Changing an antibody Fv against a MazG-like protein

The target was the NTP pyrophosphohydrolase MazG-like domain-containing protein from Bacteria candidate phyla.

Target sequence: MSQRFDDMMKRATAVRDHYTELQVKNGHATWAPKDRMAGFVADVGDLSKLIMVKNGLRSGPEAIDSKLAHELSDCLWSVMVLADELGVDLENAFNRTMDELHERIEKEKANS

Starting Fv, numbered sequentially along each chain: VH: QVQLVQSGAEVKKPGSSVKVSCKASGGTFSGFSIGWVRQAPGQGLEWMGVINLEYDIADYPQRFQGRVTITADESTATAYMELRSLRSDDTAVYYCARGPKGKFGGRNYDYWGQGTLVTVSS VL: DIQMTQSPSSLSASVGDRVTITCRASDMIVFALNWYQHKPGEAPKLLIYSTDYLYTGVPSRFSGSGSGTDFTLTINNLQPEDFATYYCQQDFLGKISFGGGTKVEIK

Structure prediction before any mutation:
């Protein structure tokens, strides 16, 4: 179970390491978590626009579904890399959060 | 090695439109963002909008929404900015600029075109 | 919209001086801020990106700092080529704004 998530994390960090090599080659500073966050916020802006196009709220480019899949993958990559750099065990944090939310929702249903 | 070469100066009458081109050479075009920034005489830098070439999606500040259109042609490595319903206070130098590719963070502009003077006079 | 308030609007300085320019955001920006140098007749040039990182080829006498709403560009040992107008710039969710600029003039 956790092996698949661990393999995906390794793929994400390997891509991060390749980007770091490119940044060094081009004479750029490597990114800290704050820089990762700045990039992620820009990607969220792009995702928002692509969703508007998909839902017919603005006109936009062709191939919207493949662009959405790509941008969703970019957003996931940013979260995974941030978690790694901040020392967060993302799989455990996710599963724990889902359990806590499930319990809260069940309690809210029972009280109604 | 990346160069952004803009179209030449233009003189326009109020109420007309202008379309400025920005051709990239000496590097890749696809996947970058191309922004447009102007400076009126005695004024600061004013952002006019951007096109994200990875997704072919443009965005504009609210005050230019509806009056400006930014497009790109990948086959010619050229971006365009069209400003409609020109007024005398649109007289300015118009710059195109290239932002970083993909996941390199927020939009900063490290390569700039030479600028295009647009004069709007009656 | 995030507005950037830059101060001072102009300042006079001598070669060798230390110059400090500030930029304040109208709302907290947790992320990177950029600085540009602009001389008449030339395109703007990127100096600092991501708040404190020097762009390639920029002299080490330039530095950036700050966080949240308050950001600073510092020029140590001001040189004759540093007399120019300086602009801060932010990007949030794909929307960009510039500060009003600070003109650095010879005293």
């Amino acid at each position: 179970m956790s092996q698949r998530f661990d393999d995906m994390m390794k793929r994400a960090t390997a891509v991060r390491d390749h980007y770091t090599e490119l940044q060094v080659k081009n004479g750029h500073a490597t990114w800290a978590p704050k820089d990762r966050m700045a990039g992620f916020v820009a990607d969220v802006g792009d995702l928002s626009k692509l969703i508007m196009v998909k839902n017919g709220l603005r006109s936009g480019p062709e191939a919207i579904d493949s662009k959405l899949a790509h941008e969703l993958s970019d957003c996931l990559w940013s979260v995974m890399v941030l978690a790694d750099e901040l020392g967060v065990d993302l799989e455990n944090a996710f599963n724990r959060t889902m359990d806590e939310l499930h319990e809260r929702i069940e309690k809210e249903k029972a009280n109604s | 090695q990346v160069q952004l070469v803009q179209s030449g100066a233009e003189v326009k009458k109020p109420g007309s439109s202008v379309k400025v081109s920005c051709k990239a050479s000496g590097g890749t075009f696809s996947g970058f963002s191309i922004g447009w920034v102007r400076q009126a005489p005695g004024q600061g830098l004013e952002w006019m909008g951007v096109i994200n070439l990875e997704y072919d999606i443009a965005d504009y500040p609210q005050r230019f929404q509806g009056r400006v259109t930014i497009t790109a042609d990948e086959s010619t490595a050229t971006a365009y900015m069209e400003l409609r319903s020109l007024r005398s206070d649109d007289t300015a130098v118009y710059y195109c600029a290239r932002g970083p590719k993909g996941k390199f963070g927020g939009r900063n502009y490290d390569y700039w075109g030479q600028g295009t003077l647009v004069t709007v006079s009656s | 919209d995030i507005q950037m308030t830059q101060s001072p609007s102009s300042l006079s300085a001598s070669v060798g001086d230390r110059v400090t320019i500030t930029c304040r955001a109208s709302d907290m920006i947790v992320f990177a801020l950029n600085w540009y140098q602009h001389k008449p007749g030339e395109a703007p040039k990127l100096l600092i990106y991501s708040t404190d990182y020097l762009y390639t080829g920029v002299p080490s006498r330039f530095s950036g700092s700050g966080s949240g709403t308050d950001f600073t560009l510092t020029i140590n040992n001001l040189q004759p080529e540093d007399f120019a107008t300086y602009y801060c710039q932010q990007d949030f969710l794909g929307k960009i704004s510039f500060g009003g600029g600070t003109k650095v003039e010879i005293k």

All the structures and effects on binding described here were computed, not measured.

1. VH Gly106Pro, in CDR-H3, gave a better predicted binder. The glycine had only grazed target Ala38, and the proline only grazed target Trp31, so the contacts did not explain the gain. Proline restricts the backbone where glycine leaves it free, and may have steadied the loop. This design became the baseline.

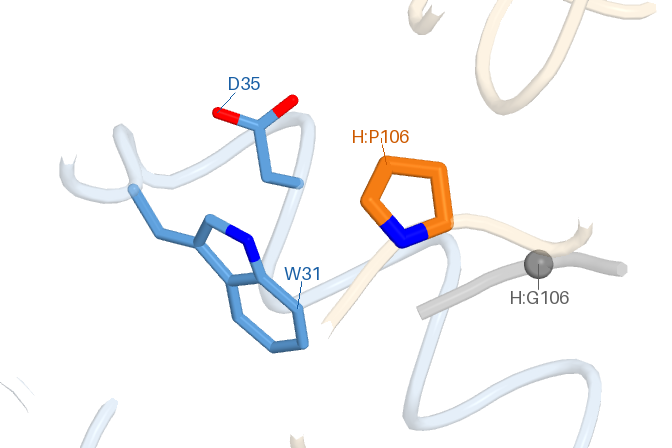
VH Gly106Pro near target Trp31 and Asp35, with the old side chain gray, the new one orange and target residues blue. In every panel, a dashed line is a polar contact in that particular model; the text goes by what most predictions agree on, which may be fewer bonds.

2. VH Lys103Leu, in the same loop, made a poorer predicted binder. The lysine had lain against target Asp74 and Trp77 and formed a salt bridge with the aspartate. Leucine kept the packing, and VH Pro106 settled against target Ala38, but the bridge was gone. An acid left beside a hydrocarbon without its partner was the likely cost. We kept the lysine.

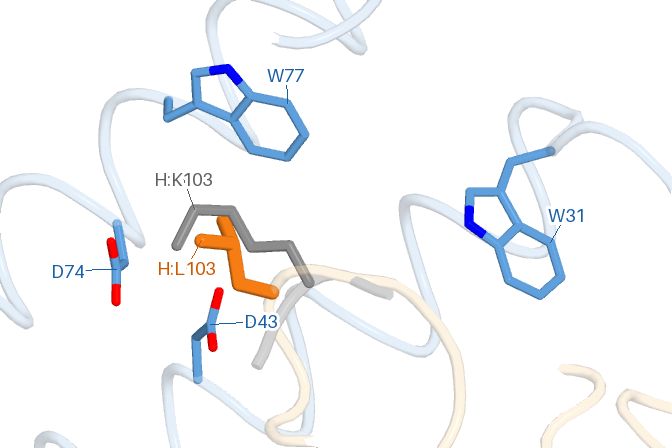
VH Lys103Leu with target Trp31, Asp43, Asp74 and Trp77.

3. With VH Lys103Leu + VL Tyr53Lys, the design was a far poorer predicted binder. VH Leu103 again had no salt bridge, and now packed only against target Asp74. In CDR-L2, the tyrosine had rested on target Ala29 and Asp35 and hydrogen-bonded to Asp35. Its replacement kept only the Ala29 contact and sat near the like charge of target Lys34. Comparison with round 2 suggested that the VL change added to the damage in this setting. Neither change was retained.

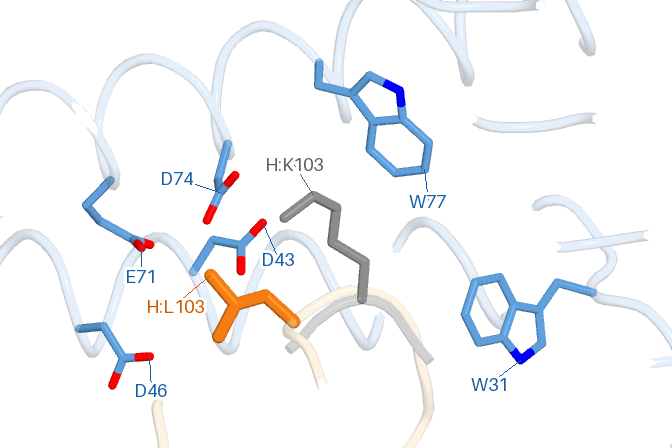
VH Lys103Leu with target Asp43, Asp74, Trp77 and nearby residues.

4. VH Lys103Ile also produced a poorer predicted binder than the baseline. Isoleucine packed against target Asp43 as well as Asp74 and Trp77, but the added contact apparently could not make up for the missing salt bridge. The baseline stood.

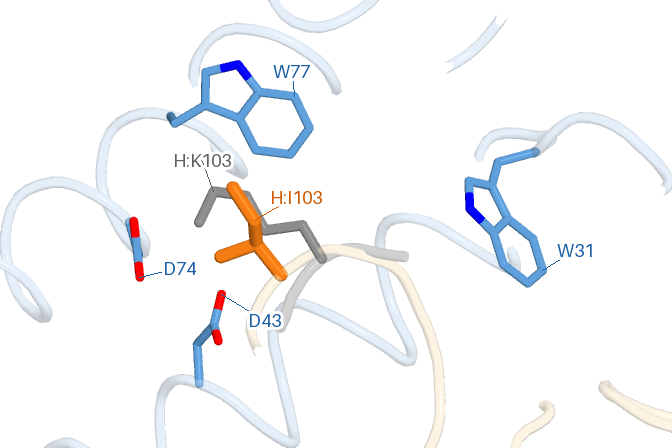
VH Lys103Ile with target Trp31, Asp43, Asp74 and Trp77.

5. A poorer predicted binder came from VH Lys103Val, too. Valine touched target Tyr19, Asp74 and Trp77, and VL Ser50 gained a hydrogen bond to target Lys34, yet the bridge to Asp74 was lost again. Three hydrophobic shapes had now fallen short, suggesting that this baseline needed a positive charge beside that acid. The lysine stayed.

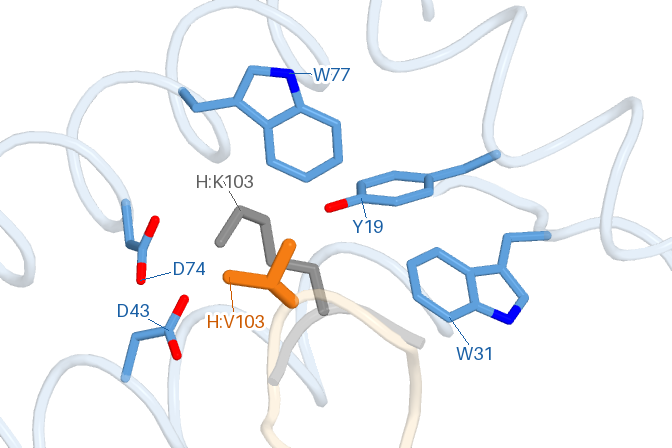
VH Lys103Val with target Tyr19, Asp74, Trp77 and nearby residues.

6. VL Leu93Ile, in CDR-L3, left us with a poorer predicted binder. Leucine had covered target Val41, Val44 and Gly45, a nonpolar patch on a helix, whereas isoleucine reached only Val41. The two are isomers, but isoleucine branches closer to the backbone, which probably spoiled the fit. We kept the leucine.

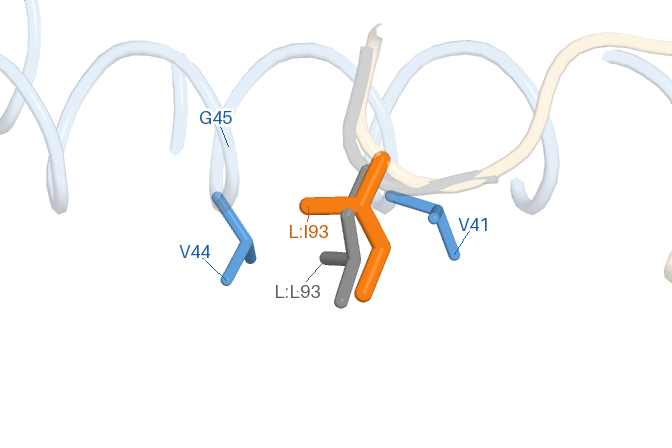
VL Leu93Ile with target Val41, Val44 and Gly45.

7. The pair VH Arg107Pro + VL Tyr53Lys yielded a better predicted binder. In CDR-H3, the arginine had packed against target Ala42, and the proline lay against Ala38 instead. This time VL Lys53 replaced the tyrosine's hydrogen bond to target Asp35 with a salt bridge and bonded to the backbone of Thr30, although it was still near Lys34.

Elsewhere, VH Lys101 gained salt bridges to target Asp46 and Glu71, and the backbone of VH Gly102 bonded to target Asp43, while VH Tyr55 lost its packing on Asp46. The proline may have reshaped the loop to face these acids, but neither change was tried alone. Both entered the baseline.

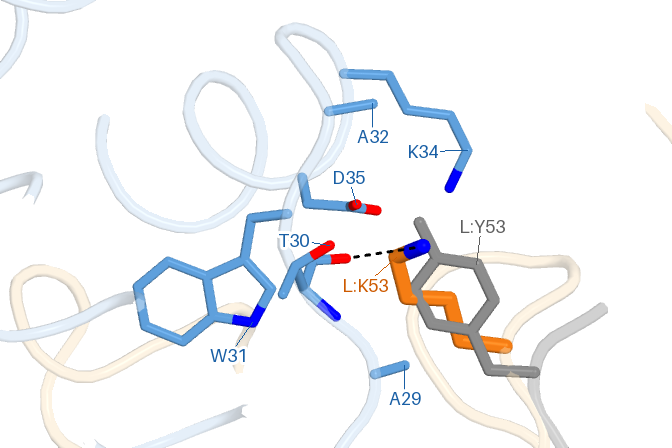
VL Tyr53Lys with target Ala29, Thr30, Lys34, Asp35 and nearby residues.

8. VH Lys101Arg + VL Tyr49Leu made a better predicted binder again. In CDR-H3, the lysine had bridged to target Asp43, Asp46 and Glu71; the arginine, whose broad charged head suits clustered acids, paired with Glu71 and Asp74. In the VL framework, the tyrosine had hardly reached target Ala29, whereas leucine packed against Trp31.

VL Thr56 also gained a hydrogen bond to target His28. VH Glu54 traded its hydrogen bond to target His70 for packing and was no longer close to the like charge of Asp74. The credit could not be divided, and both changes were carried forward.

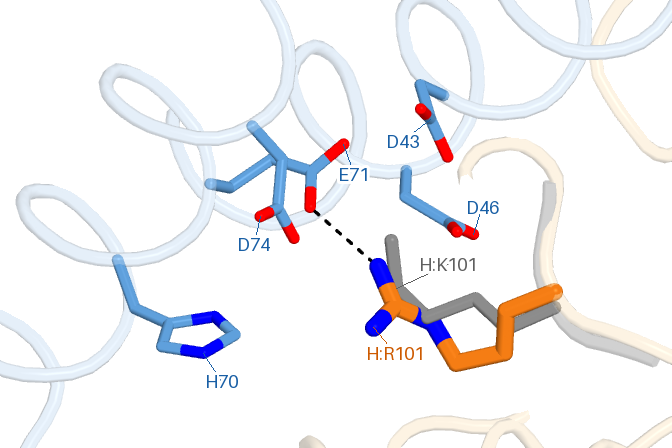
VH Lys101Arg with target Asp43, Asp46, His70, Glu71 and Asp74.

9. VH Gly102Ala + VH Pro107Leu, both in CDR-H3, resulted in a far poorer predicted binder. The glycine's backbone hydrogen bond to target Asp43 gave way to a faint touch on Asp43 and Asp46. The proline had packed against target Ala38 and Ala42, but leucine found no lasting contact. VH Arg101 also lost its salt bridges, and VH Lys103 its backbone bond to Asp43. Despite new contacts from VH Glu54 and Tyr55, the loop seemed to have lost its fit, through either change or both. We discarded the pair.

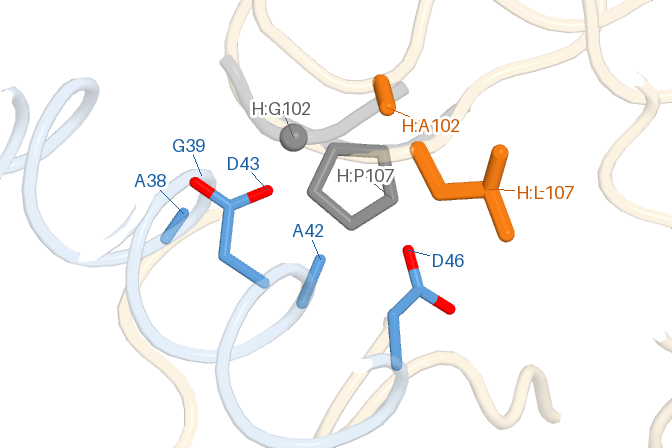
VH Gly102Ala + VH Pro107Leu with target Ala38, Gly39, Ala42, Asp43 and Asp46.

10. The design carrying VH Tyr55Lys + VL Phe92Met was a far poorer predicted binder as well. In CDR-H2, the tyrosine had packed against target Leu50, Lys67, His70 and Glu71, with hydrogen bonds to all but the leucine. Lysine gave up most of this for salt bridges to Glu71 and Asp74, while VH Arg101 lost its own bridges to those acids, so the new charge may simply have displaced an existing one. In CDR-L3, methionine only brushed target Val41, where phenylalanine had packed. Either loss could have mattered, and both aromatic residues stayed.

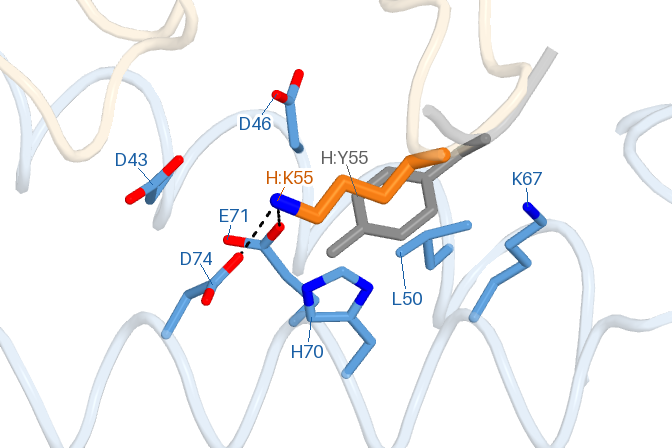
VH Tyr55Lys with target Leu50, Lys67, His70, Glu71, Asp74 and nearby residues.

11. VH Asp56Gly + VH Lys103Ile was about as good a predicted binder as the baseline. In CDR-H2, the aspartate had only skimmed target Pro61 and Lys67, and glycine skimmed just Pro61. Isoleucine kept the packing on target Asp74 and Trp77 but lost the salt bridge, and the backbone bonds from VH positions 102 and 103 to target Asp43 disappeared.

Why was this tolerated, unlike round 4? Perhaps VH Arg101 now supplied the charge that Asp74 needed, or perhaps the glycine offset a loss. VL Asp52 was also no longer near the like charge of target Asp35. With no clear gain, the baseline was unchanged.

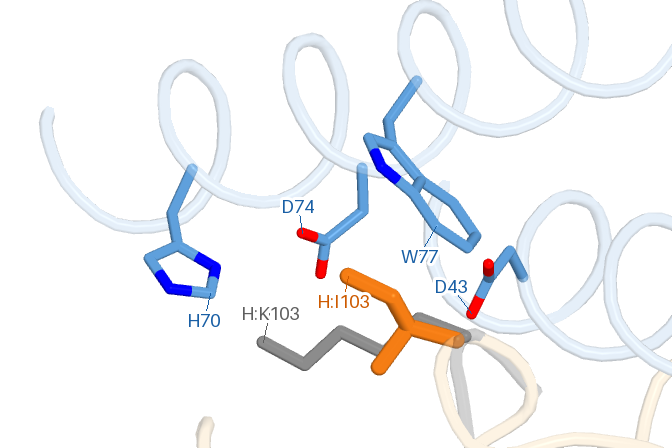
VH Lys103Ile with target Asp43, His70, Asp74 and Trp77.

12. From VH Pro107Arg + VL Ala32Ile came a far poorer predicted binder. The restored arginine bridged to target Asp46 and packed against Ala42, but gave up the proline's contact with Ala38. In CDR-L1, isoleucine pressed on target Lys34 and Ala38, where alanine had only grazed Ala38. Meanwhile VH Arg101 lost target Glu71, VH Gly102 lost Asp43, and VL Leu49 lost Trp31. A reshaped CDR-H3 or crowding by the isoleucine could have disturbed these neighbors. Both changes were dropped.

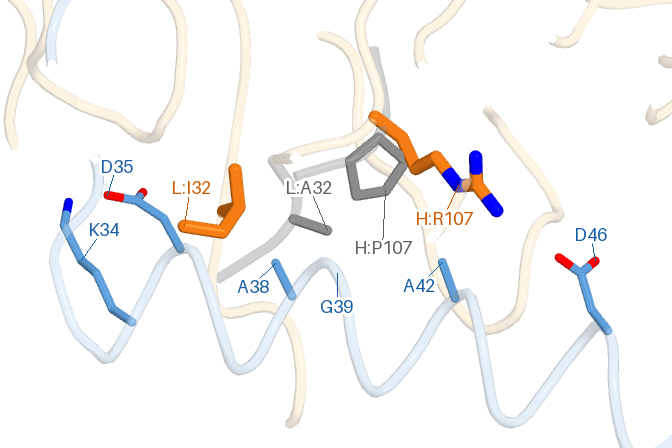
VH Pro107Arg + VL Ala32Ile with target Lys34, Ala38, Ala42, Asp46 and nearby residues.

13. VH Pro106Ser gave a poorer predicted binder. By now the proline was packed against target Trp31 and Asp35, whereas serine made only glancing contacts with these and with Ala38 and Gly39. The backbone bonds from VH Gly102 and Lys103 to target Asp43 vanished, as did the packing of VL Leu49 on Trp31. Together with round 1, this suggested that the proline helped hold the loop in shape, and we kept it.

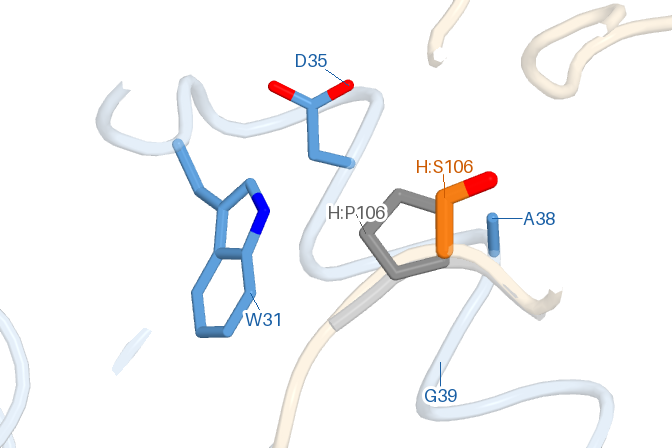
VH Pro106Ser with target Trp31, Asp35, Ala38 and Gly39.

14. With VH Ser33Tyr, in CDR-H1, we had a better predicted binder. The serine had made no stable contact with the target. Tyrosine packed against target Asp46 and hydrogen-bonded to it, probably because its longer side chain could carry a hydroxyl across the gap. This change joined the baseline.

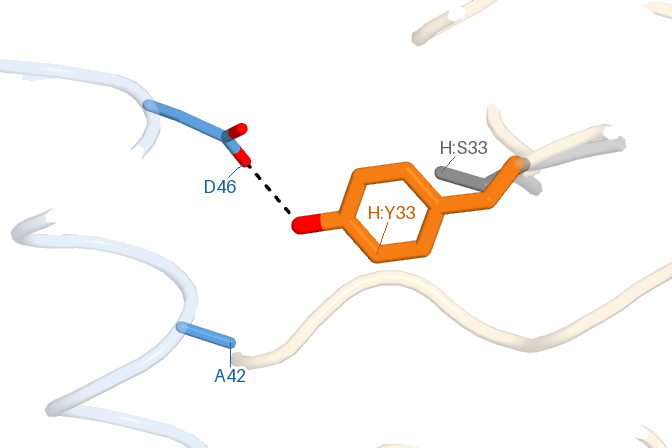
VH Ser33Tyr with target Ala42 and Asp46.

The design from round 14 was the best overall, a far better predicted binder than the start, with a confidently modelled interface. It carried VH Ser33Tyr + Lys101Arg + Gly106Pro + Arg107Pro and VL Tyr49Leu + Tyr53Lys.

Final sequence: VH: QVQLVQSGAEVKKPGSSVKVSCKASGGTFSGFYIGWVRQAPGQGLEWMGVINLEYDIADYPQRFQGRVTITADESTATAYMELRSLRSDDTAVYYCARGPRGKFGPPNYDYWGQGTLVTVSS VL: DIQMTQSPSSLSASVGDRVTITCRASDMIVFALNWYQHKPGEAPKLLILSTDKLYTGVPSRFSGSGSGTDFTLTINNLQPEDFATYYCQQDFLGKISFGGGTKVEIK

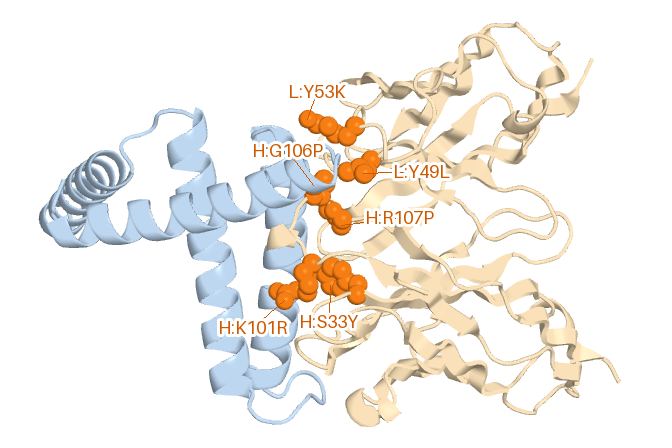
The whole final complex, with the target pale blue, the binder pale orange and side chains that differ from the start as orange spheres.

So what did this target want? The predictions favored positive charges and hydrogen-bond donors facing its acidic cluster. VH Arg101 finally bridged target Asp46, Glu71 and Asp74, VH Lys103 paired with Asp74, and VH Tyr33 and Asn52 bonded to Asp46. In the best design, VH Tyr55 spread an aromatic ring beside target His70 and Glu71, while VH Asp59 paired with target Lys49.

They also favored a CDR-H3 with glycine at VH 102 and prolines at VH 106 and 107, lying along the target from Trp31 to Asp43. On the VL side, the preferred design set Phe92 and Leu93 on the nonpolar patch around target Val41, Leu49 on target Trp31, and Asp52 and Lys53 opposite target Lys34 and Asp35, though the value of that VL lysine depended on its setting.

The predictions argued against leaving target Asp74 without a positive partner, branching VL 93 close to the backbone, replacing the CDR-H3 prolines, and adding salt bridges at the expense of established contacts.